Engineer: The binder covers a patch of strands and neighbouring loops on a thioesterase family protein from Bacteroidota.

The target is: MNKFQLKIKPKASDFDAMDHINNVVYLQWVQDVAEAHWKHISGENDDQINLWVALRHEIDYKKEIKPDEKIVAETWVNSMEGVRSERMTRIFNPETDQTKAEARTFWCLLDAKSKRPKRIPEEMKRRYGTI

The starting minibinder, 86 residues long, is: SKKEKEIVLKDMLMAIIVLRDAYKKGASKERIEMLQTLFDFASKEVKEEVGYDFKEVYDEGRAEGLSNVEVLTVLKVVAKFFLSEL

Predicted starting complex, target first:
Amino acid sequence: MNKFQLKIKPKASDFDAMDHINNVVYLQWVQDVAEAHWKHISGENDDQINLWVALRHEIDYKKEIKPDEKIVAETWVNSMEGVRSERMTRIFNPETDQTKAEARTFWCLLDAKSKRPKRIPEEMKRRYGTI
Amino acid sequence: SKKEKEIVLKDMLMAIIVLRDAYKKGASKERIEMLQTLFDFASKEVKEEVGYDFKEVYDEGRAEGLSNVEVLTVLKVVAKFFLSEL
């Protein structure tokens, strides 16, 4: 399986009045790294024929992120079966290897034109490293 | 017309939302069957006005192994796409 990383720079606006990262921001980072990974493996016009719909996010908040802490989002696709994929994401401090959050996200592949679920092509599975 | 398409799509979206919520909350079999009937009726109206068959796609998604909640999540997104195109 092919892992992909995205450096995250928390903004002041990502913190609430208690200096905690708002929980919705973690979800935004999970989506950002998934999108970046898709762009990394996809070819030209793949967005014209493929549409991914999030089915469910499961996220565990492990450790607080301190202001000015360096953060990386690392993601990989764990499985692709039929129309559905299981993506894993780890948000961590690369200097300490301390995990801040973990997520599991299920996605459904649609044909972008017909808006109907379609089976994930084997080429796509190979590009993500699930086969 | 645009007005008729909007009405049937809004009805469809509501039927999707309430059926999905019923599955998530573990509603009784009788309530699920009633909400499924409303979904089927709304789907028929949308098929006539828009051409997209929500019921058929529901059955296809289930056949591909998506859960009831998962397929209804997809259909909620699709209904919103059609509404945004009006």
């Amino acid at each position: 399986m092919n892992k992909f990383q995205l450096k995250i720079k928390p903004k002041a606006s990502d913190f609430d009045a208690m200096d905690h990262i708002n929980n919705v921001v973690y979800l935004q980072w999970v989506q950002d790294v998934a999108e970046a990974h898709w762009k990394h493996i996809s070819g030209e016009n793949d967005d014209q024929i493929n549409l991914w719909v999030a089915l469910r996010h499961e996220i565990d908040y492990k450790k607080e992120i301190k202001p000015d802490e360096k953060i990386v989002a690392e993601t990989w696709v764990n499985s692709m079966e039929g129309v559905r994929s299981e993506r894993m994401t780890r948000i961590f401090n690369p200097e300490t290897d301390q995990t801040k959050a973990e997520a599991r996200t299920f996605w459904c592949l649609l044909d972008a034109k017909s808006k109907r679920p379609k089976r994930i092509p084997e080429e796509m599975k190979r590009r993500y490293g699930t086969i | 017309s645009k007005k008729e398409k909007e009405i049937v799509l809004k009805d469809m979206l509501m039927a999707i939302i309430v059926l999905r919520d019923a599955y998530k909350k573990g509603a009784s079999k009788e309530r699920i069957e009633m909400l499924q009937t409303l979904f089927d009726f709304a789907s028929k109206e949308v098929k006539e006005e828009v051409g997209y068959d929500f019921k058929e796609v529901y059955d296809e998604g289930r056949a591909e192994g998506l859960s009831n909640v998962e397929v209804l999540t997809v259909l909620k997104v699709v209904a919103k796409f059609f509404l945004s195109e009006l």

What does that surface offer?

Analyst: The target's strands present nonpolar V53, L55, C108 and L110, plus R84, mainly to binder helix 4. A basic target loop carrying K115, R116 and R119 faces helix 3. Every structure and outcome here is computed, not measured.

Engineer: Before I order V57L, in helix 3, does it hurt binding?

Analyst: Yes, predicted binding suffers. Valine rests against target R116, and leucine also reaches P117. But binder Y52 loses its packing on target K115, and its backbone hydrogen bond moves from K115 to S114. The longer side chain may displace that neighbour, so valine stays.

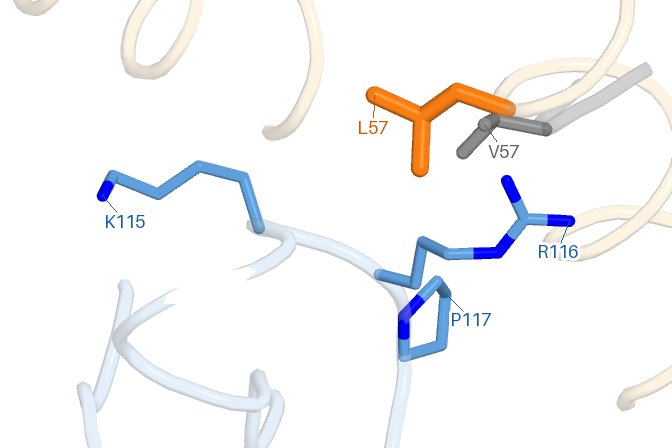
V57L beside target K115, R116 and P117, with the old side chain gray, the new one orange and target residues blue. Each close-up shows one of several predicted models, with close polar atoms joined by dashes; some don't hold up in repeat predictions, and the text doesn't count them.

Engineer: Predict the consequence of V71A, in helix 4.

Analyst: Probably no change in engagement. Neither valine nor alanine has a lasting target contact, so trimming costs the interface nothing apparent. The parent is kept.

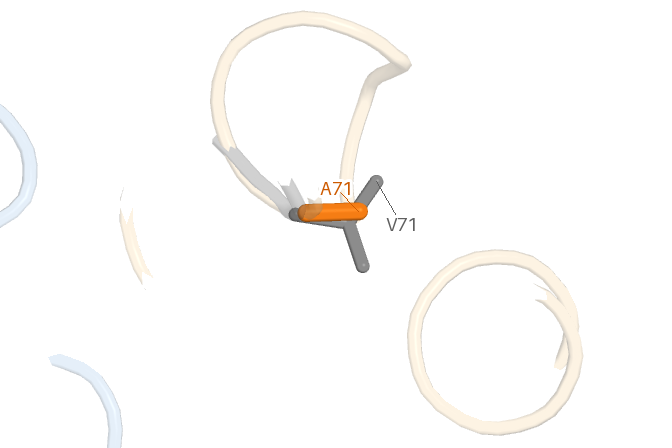
V71A, with no target residue close enough to draw.

Engineer: Is V57T an improvement over the parent?

Analyst: Yes, a predicted improvement, and it becomes the parent. Position 57 shifts from target R116 to P117, while binder E56 and E60 gain packing against R116. Threonine keeps valine's size but swaps a methyl for a hydroxyl, which plausibly suits these charged surroundings.

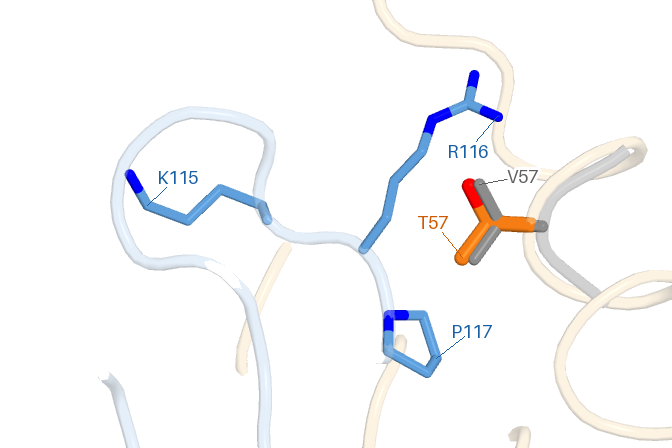
V57T beside target K115, R116 and P117.

Engineer: After V71A on this new parent, is binding more or less avid?

Analyst: Apparently neither; modelled binding looks unchanged. Position 71 still makes no steady contact. Target R116 gains packing from binder Y52 and a hydrogen bond from T57, but loses packing from E60. Valine is retained.

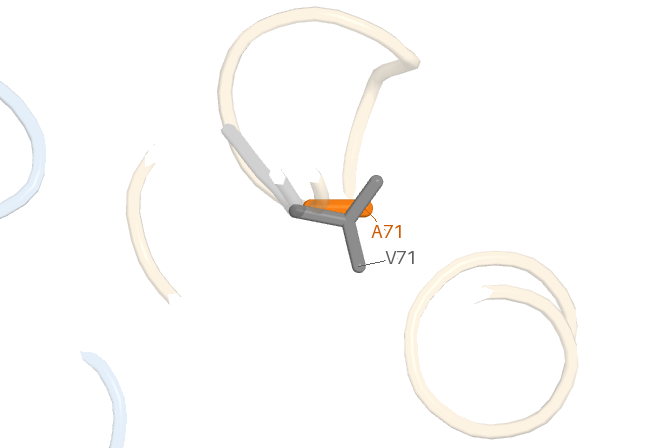
V71A, with no target residue in drawing range.

Engineer: Would T73V, in helix 4, hurt how the binder sticks?

Analyst: No, no real effect is predicted. Threonine only grazes target A54 and L55, whereas valine settles against L55. That is a reasonable nonpolar pairing, but it brings no clear gain, so threonine stays.

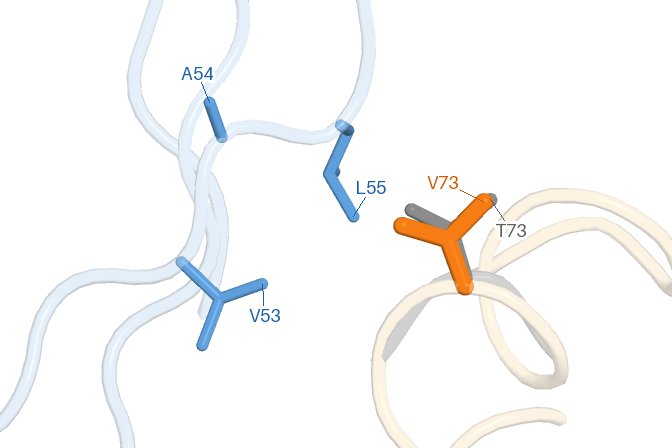
T73V beside target V53, A54 and L55.

Engineer: Does E64M, in helix 3, cost any binding?

Analyst: No, it's predicted to be essentially neutral. Glutamate lies against target V83 and R119, forming a salt bridge with the latter. Methionine gives up R119 and touches V83 and P117. Binder G65 gains a backbone hydrogen bond to target R84, and binder L66 reaches C108. These gains may offset the lost charge pair. The parent stands.

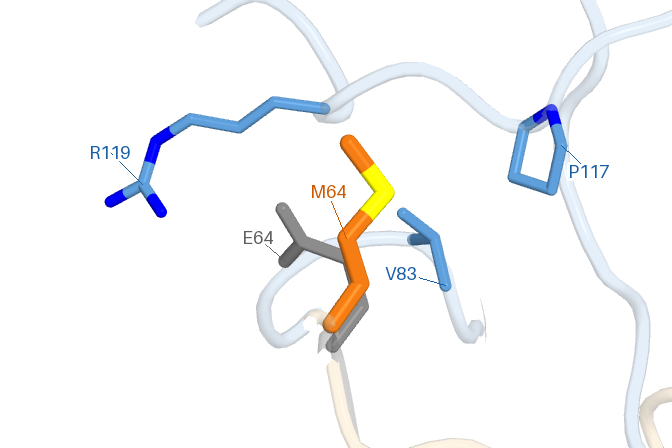
E64M beside target V83, P117 and R119.

Engineer: What do you expect from T73S?

Analyst: Probably weaker engagement, so it is dropped. Serine loses even threonine's light touch on target A54 and L55. Since valine is tolerated, a branched side chain seems to matter more here than a hydroxyl.

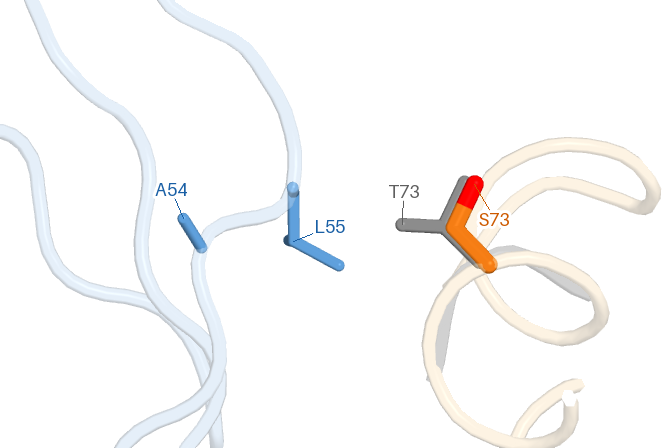
T73S beside target A54 and L55.

Engineer: Does E64L improve on the parent?

Analyst: No, it's predicted to be on par. Leucine loses the salt bridge but covers target V83, P117 and R119, and binder G65 and L66 gain the same contacts as with methionine. Nonpolar packing again appears able to replace the charge pair. Glutamate remains.

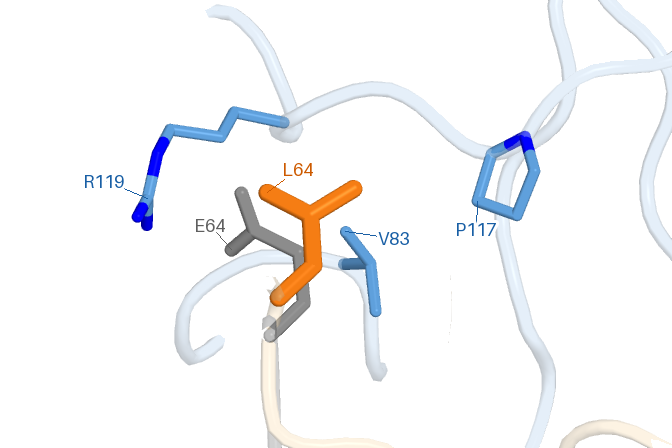
E64L beside target V83, P117 and R119.

Engineer: With V77L, in helix 4, is binding more or less avid?

Analyst: Less avid, the prediction suggests. Both residues sit against target V53, so the extra carbon finds no new partner, and binder E60 loses its packing on target R116. Leucine may prop the helix away from the strand. Valine stays.

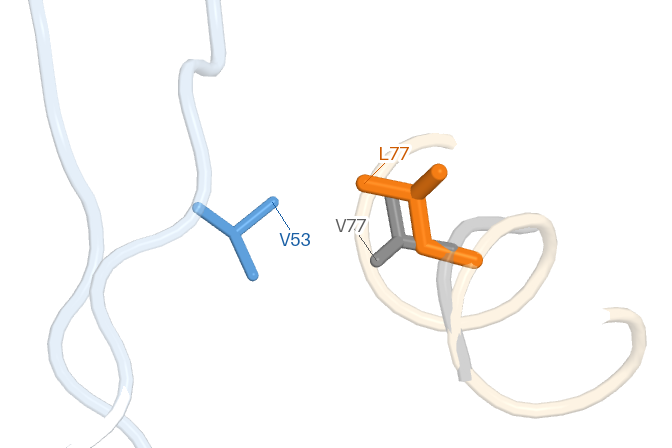
V77L beside target V53.

Engineer: Would F81E, further along helix 4, hurt?

Analyst: It's expected to make little difference. Phenylalanine lies along target K115, which glutamate hardly reaches. Binder F82 takes over that packing and E85 forms a salt bridge with K115, while E56 loses packing on target R116. The changes seem to balance, and the parent is kept.

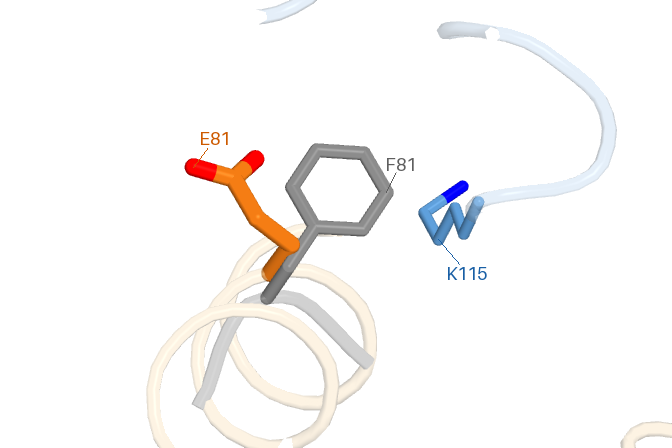
F81E beside target K115.

Engineer: Before I order D53Y, in the loop preceding helix 3, does it hurt binding?

Analyst: Yes, predicted binding suffers badly, and it is discarded. Aspartate only brushes target R116, and with tyrosine the binder has no reliable placement, leaving no contacts to interpret. Losing a negative charge near the basic loop could matter, as could distorting the binder's own loop.

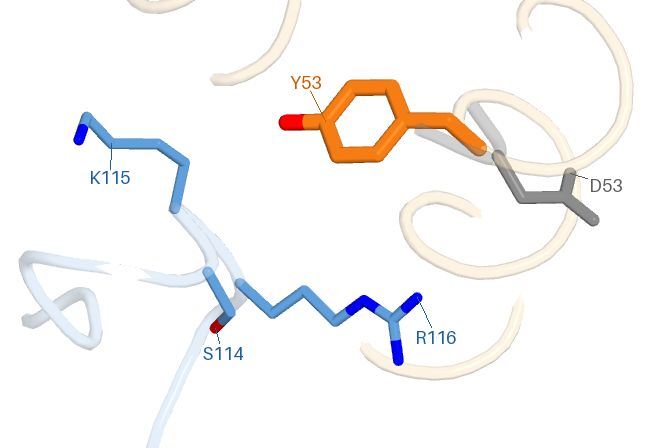
D53Y beside target S114, K115 and R116.

Engineer: Predict the consequence of T57Y.

Analyst: Probably much weaker engagement. Tyrosine trades threonine's contact with target P117 for packing on K115 and R116 and a hydrogen bond to the S114 backbone. Binder G65 gains a backbone hydrogen bond to target R84, but E60 loses packing on R116. Despite the added contacts, the ring is probably too bulky here. Threonine stays.

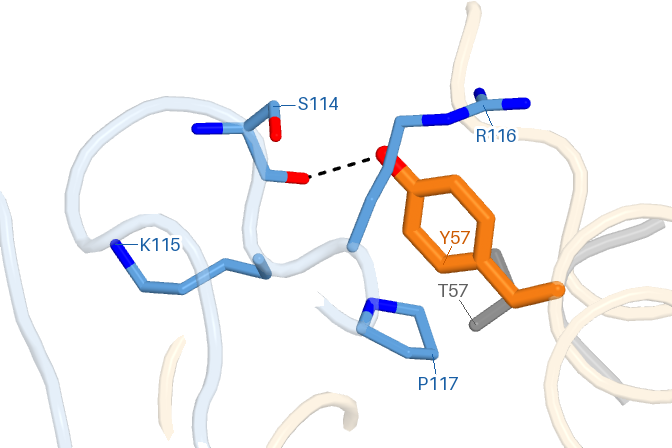
T57Y beside target S114, K115, R116 and P117.

Engineer: Is F41E, in helix 2, an improvement?

Analyst: Yes, it's predicted to bind better and is carried forward. Neither residue steadily touches the target, so contacts don't explain it. Added negative charge might complement the basic patch from a distance, or the substitution might affect the binder's own fold.

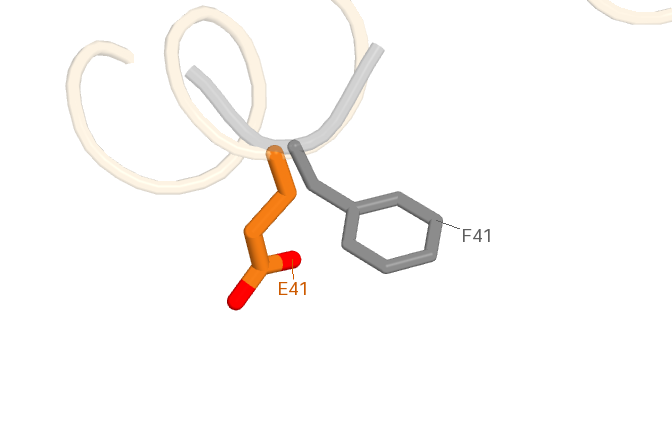
F41E, with no target residue near enough to show.

Engineer: After L66K, in the loop between helices 3 and 4, is binding more or less avid?

Analyst: Less avid in the model. Leucine rests on target V83, while lysine holds no steady contact and the binder sits differently. A positive charge is probably a poor substitute for a nonpolar anchor next to target R84. Leucine is kept.

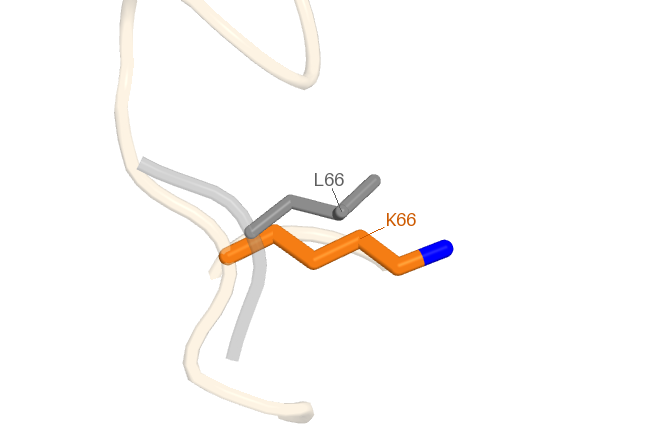
L66K, with the old binder laid onto the new pose and no target residue close enough to draw.

Engineer: Would T57L hurt the current parent?

Analyst: Yes, it's predicted to hurt. Leucine adds target R116 to the P117 contact, but binder Y52 again lets go of K115 and hydrogen bonds to the S114 backbone instead. The repeat supports the idea that this site has little spare room, and threonine remains.

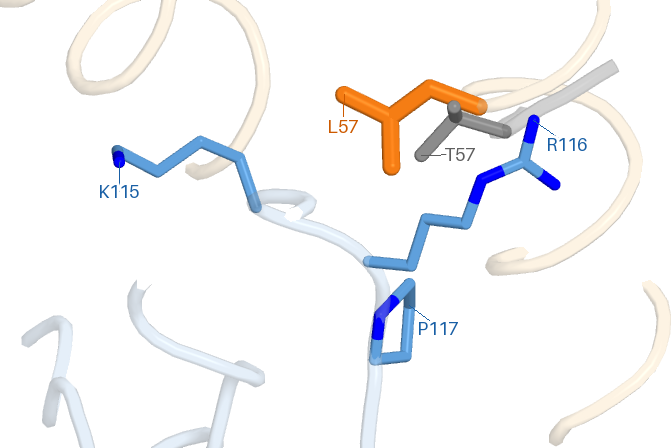
T57L beside target K115, R116 and P117.

Engineer: Does E56D, in helix 3, harm binding?

Analyst: No, the prediction is essentially neutral. The shorter aspartate loses packing on target R116 but keeps the salt bridge, and binder T57 gains a hydrogen bond to that arginine. Charge seems more important than length here. The parent is unchanged.

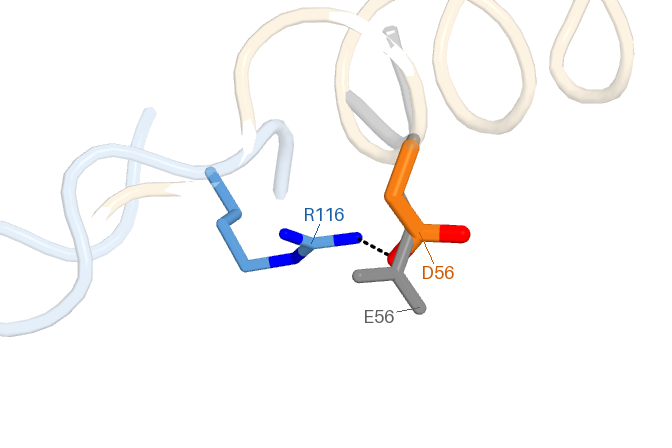
E56D beside target R116.

Engineer: What should S84A, near the end of helix 4, do?

Analyst: Probably nothing to engagement. Alanine generally suits helices better than serine, but neither has a persistent target contact here. Serine stays.

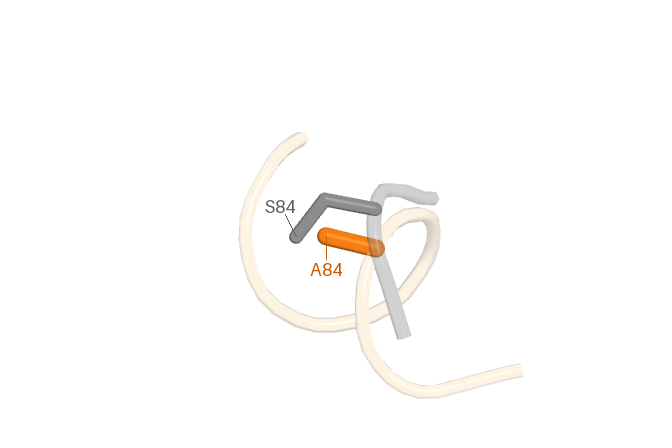
S84A, with no target residue close enough to draw.

Engineer: Is E70D, in helix 4, better than the parent?

Analyst: No, it's a predicted step backward. Both residues touch target L55, but the salt bridge switches from target R84 to R56. Aspartate may be too short to reach R84, and the replacement apparently doesn't compensate. Glutamate is retained.

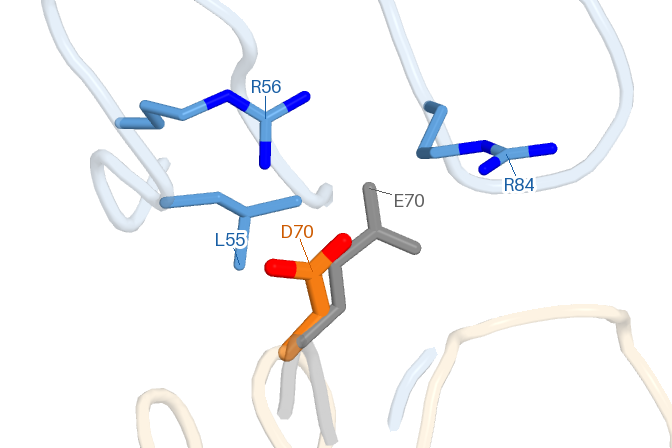
E70D beside target L55, R56 and R84.

Engineer: After F81I, is binding more or less avid?

Analyst: More avid, by prediction, so it is adopted. Isoleucine only skims target L51 and K115, and binder F82 takes over phenylalanine's packing on K115. That handover also occurs with F81E without benefit, so it can't be the whole explanation. A smaller, still nonpolar side chain may fit better near L51.

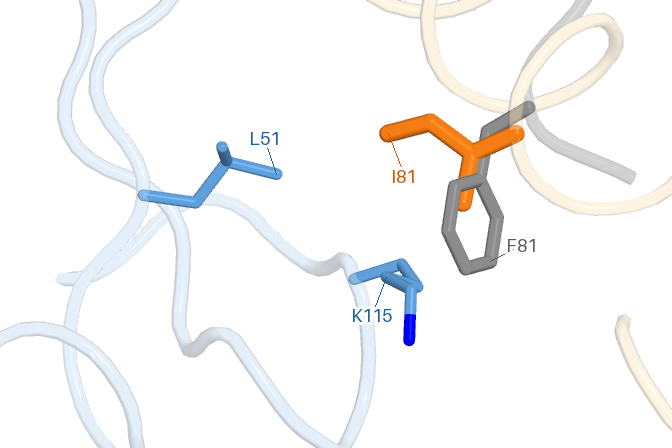
F81I beside target L51 and K115.

Engineer: Which design comes out best overall?

Analyst: The one combining F41E, V57T and F81I. Its predicted binding is far better than the starting design's, and its interface is modelled with confidence.

Its sequence is: SKKEKEIVLKDMLMAIIVLRDAYKKGASKERIEMLQTLFDEASKEVKEEVGYDFKETYDEGRAEGLSNVEVLTVLKVVAKIFLSEL

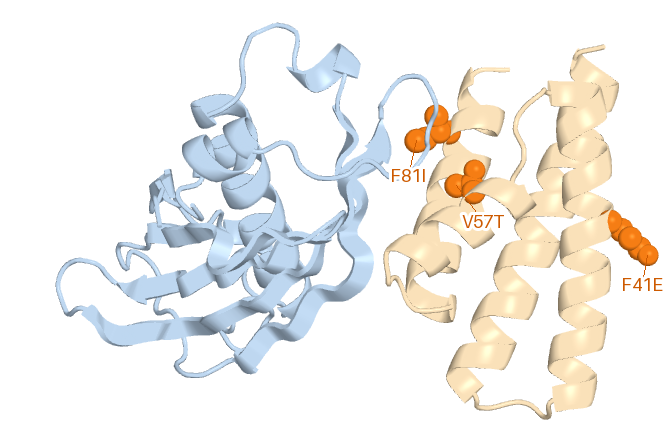
The final complex, with the target pale blue, the binder pale orange and side chains that differ from the start as orange spheres.

Engineer: So what does this target want from a binder?

Analyst: The predictions favor nonpolar packing on the strands, with acidic partners for the arginines. Binder L66 covers target V83 and R84, V74 covers C108 and L110, and V77 meets V53. Binder Y52, V78 and F82 lie against target K115, though these three and V74 were never substituted. Binder E56 and E60 pair with target R116, and E70 with R84. Aspartate serves at binder position 56, but 70 seems to need glutamate's reach. Position 64 accepts glutamate, methionine or leucine.

They also favor compact, branched side chains on the binder: threonine at 57, threonine or valine at 73, valine at 77 and isoleucine at 81. Away from the interface, glutamate is preferred to phenylalanine at 41. They argue against extra bulk at 57 or 77, tyrosine at 53, lysine at 66 and serine at 73.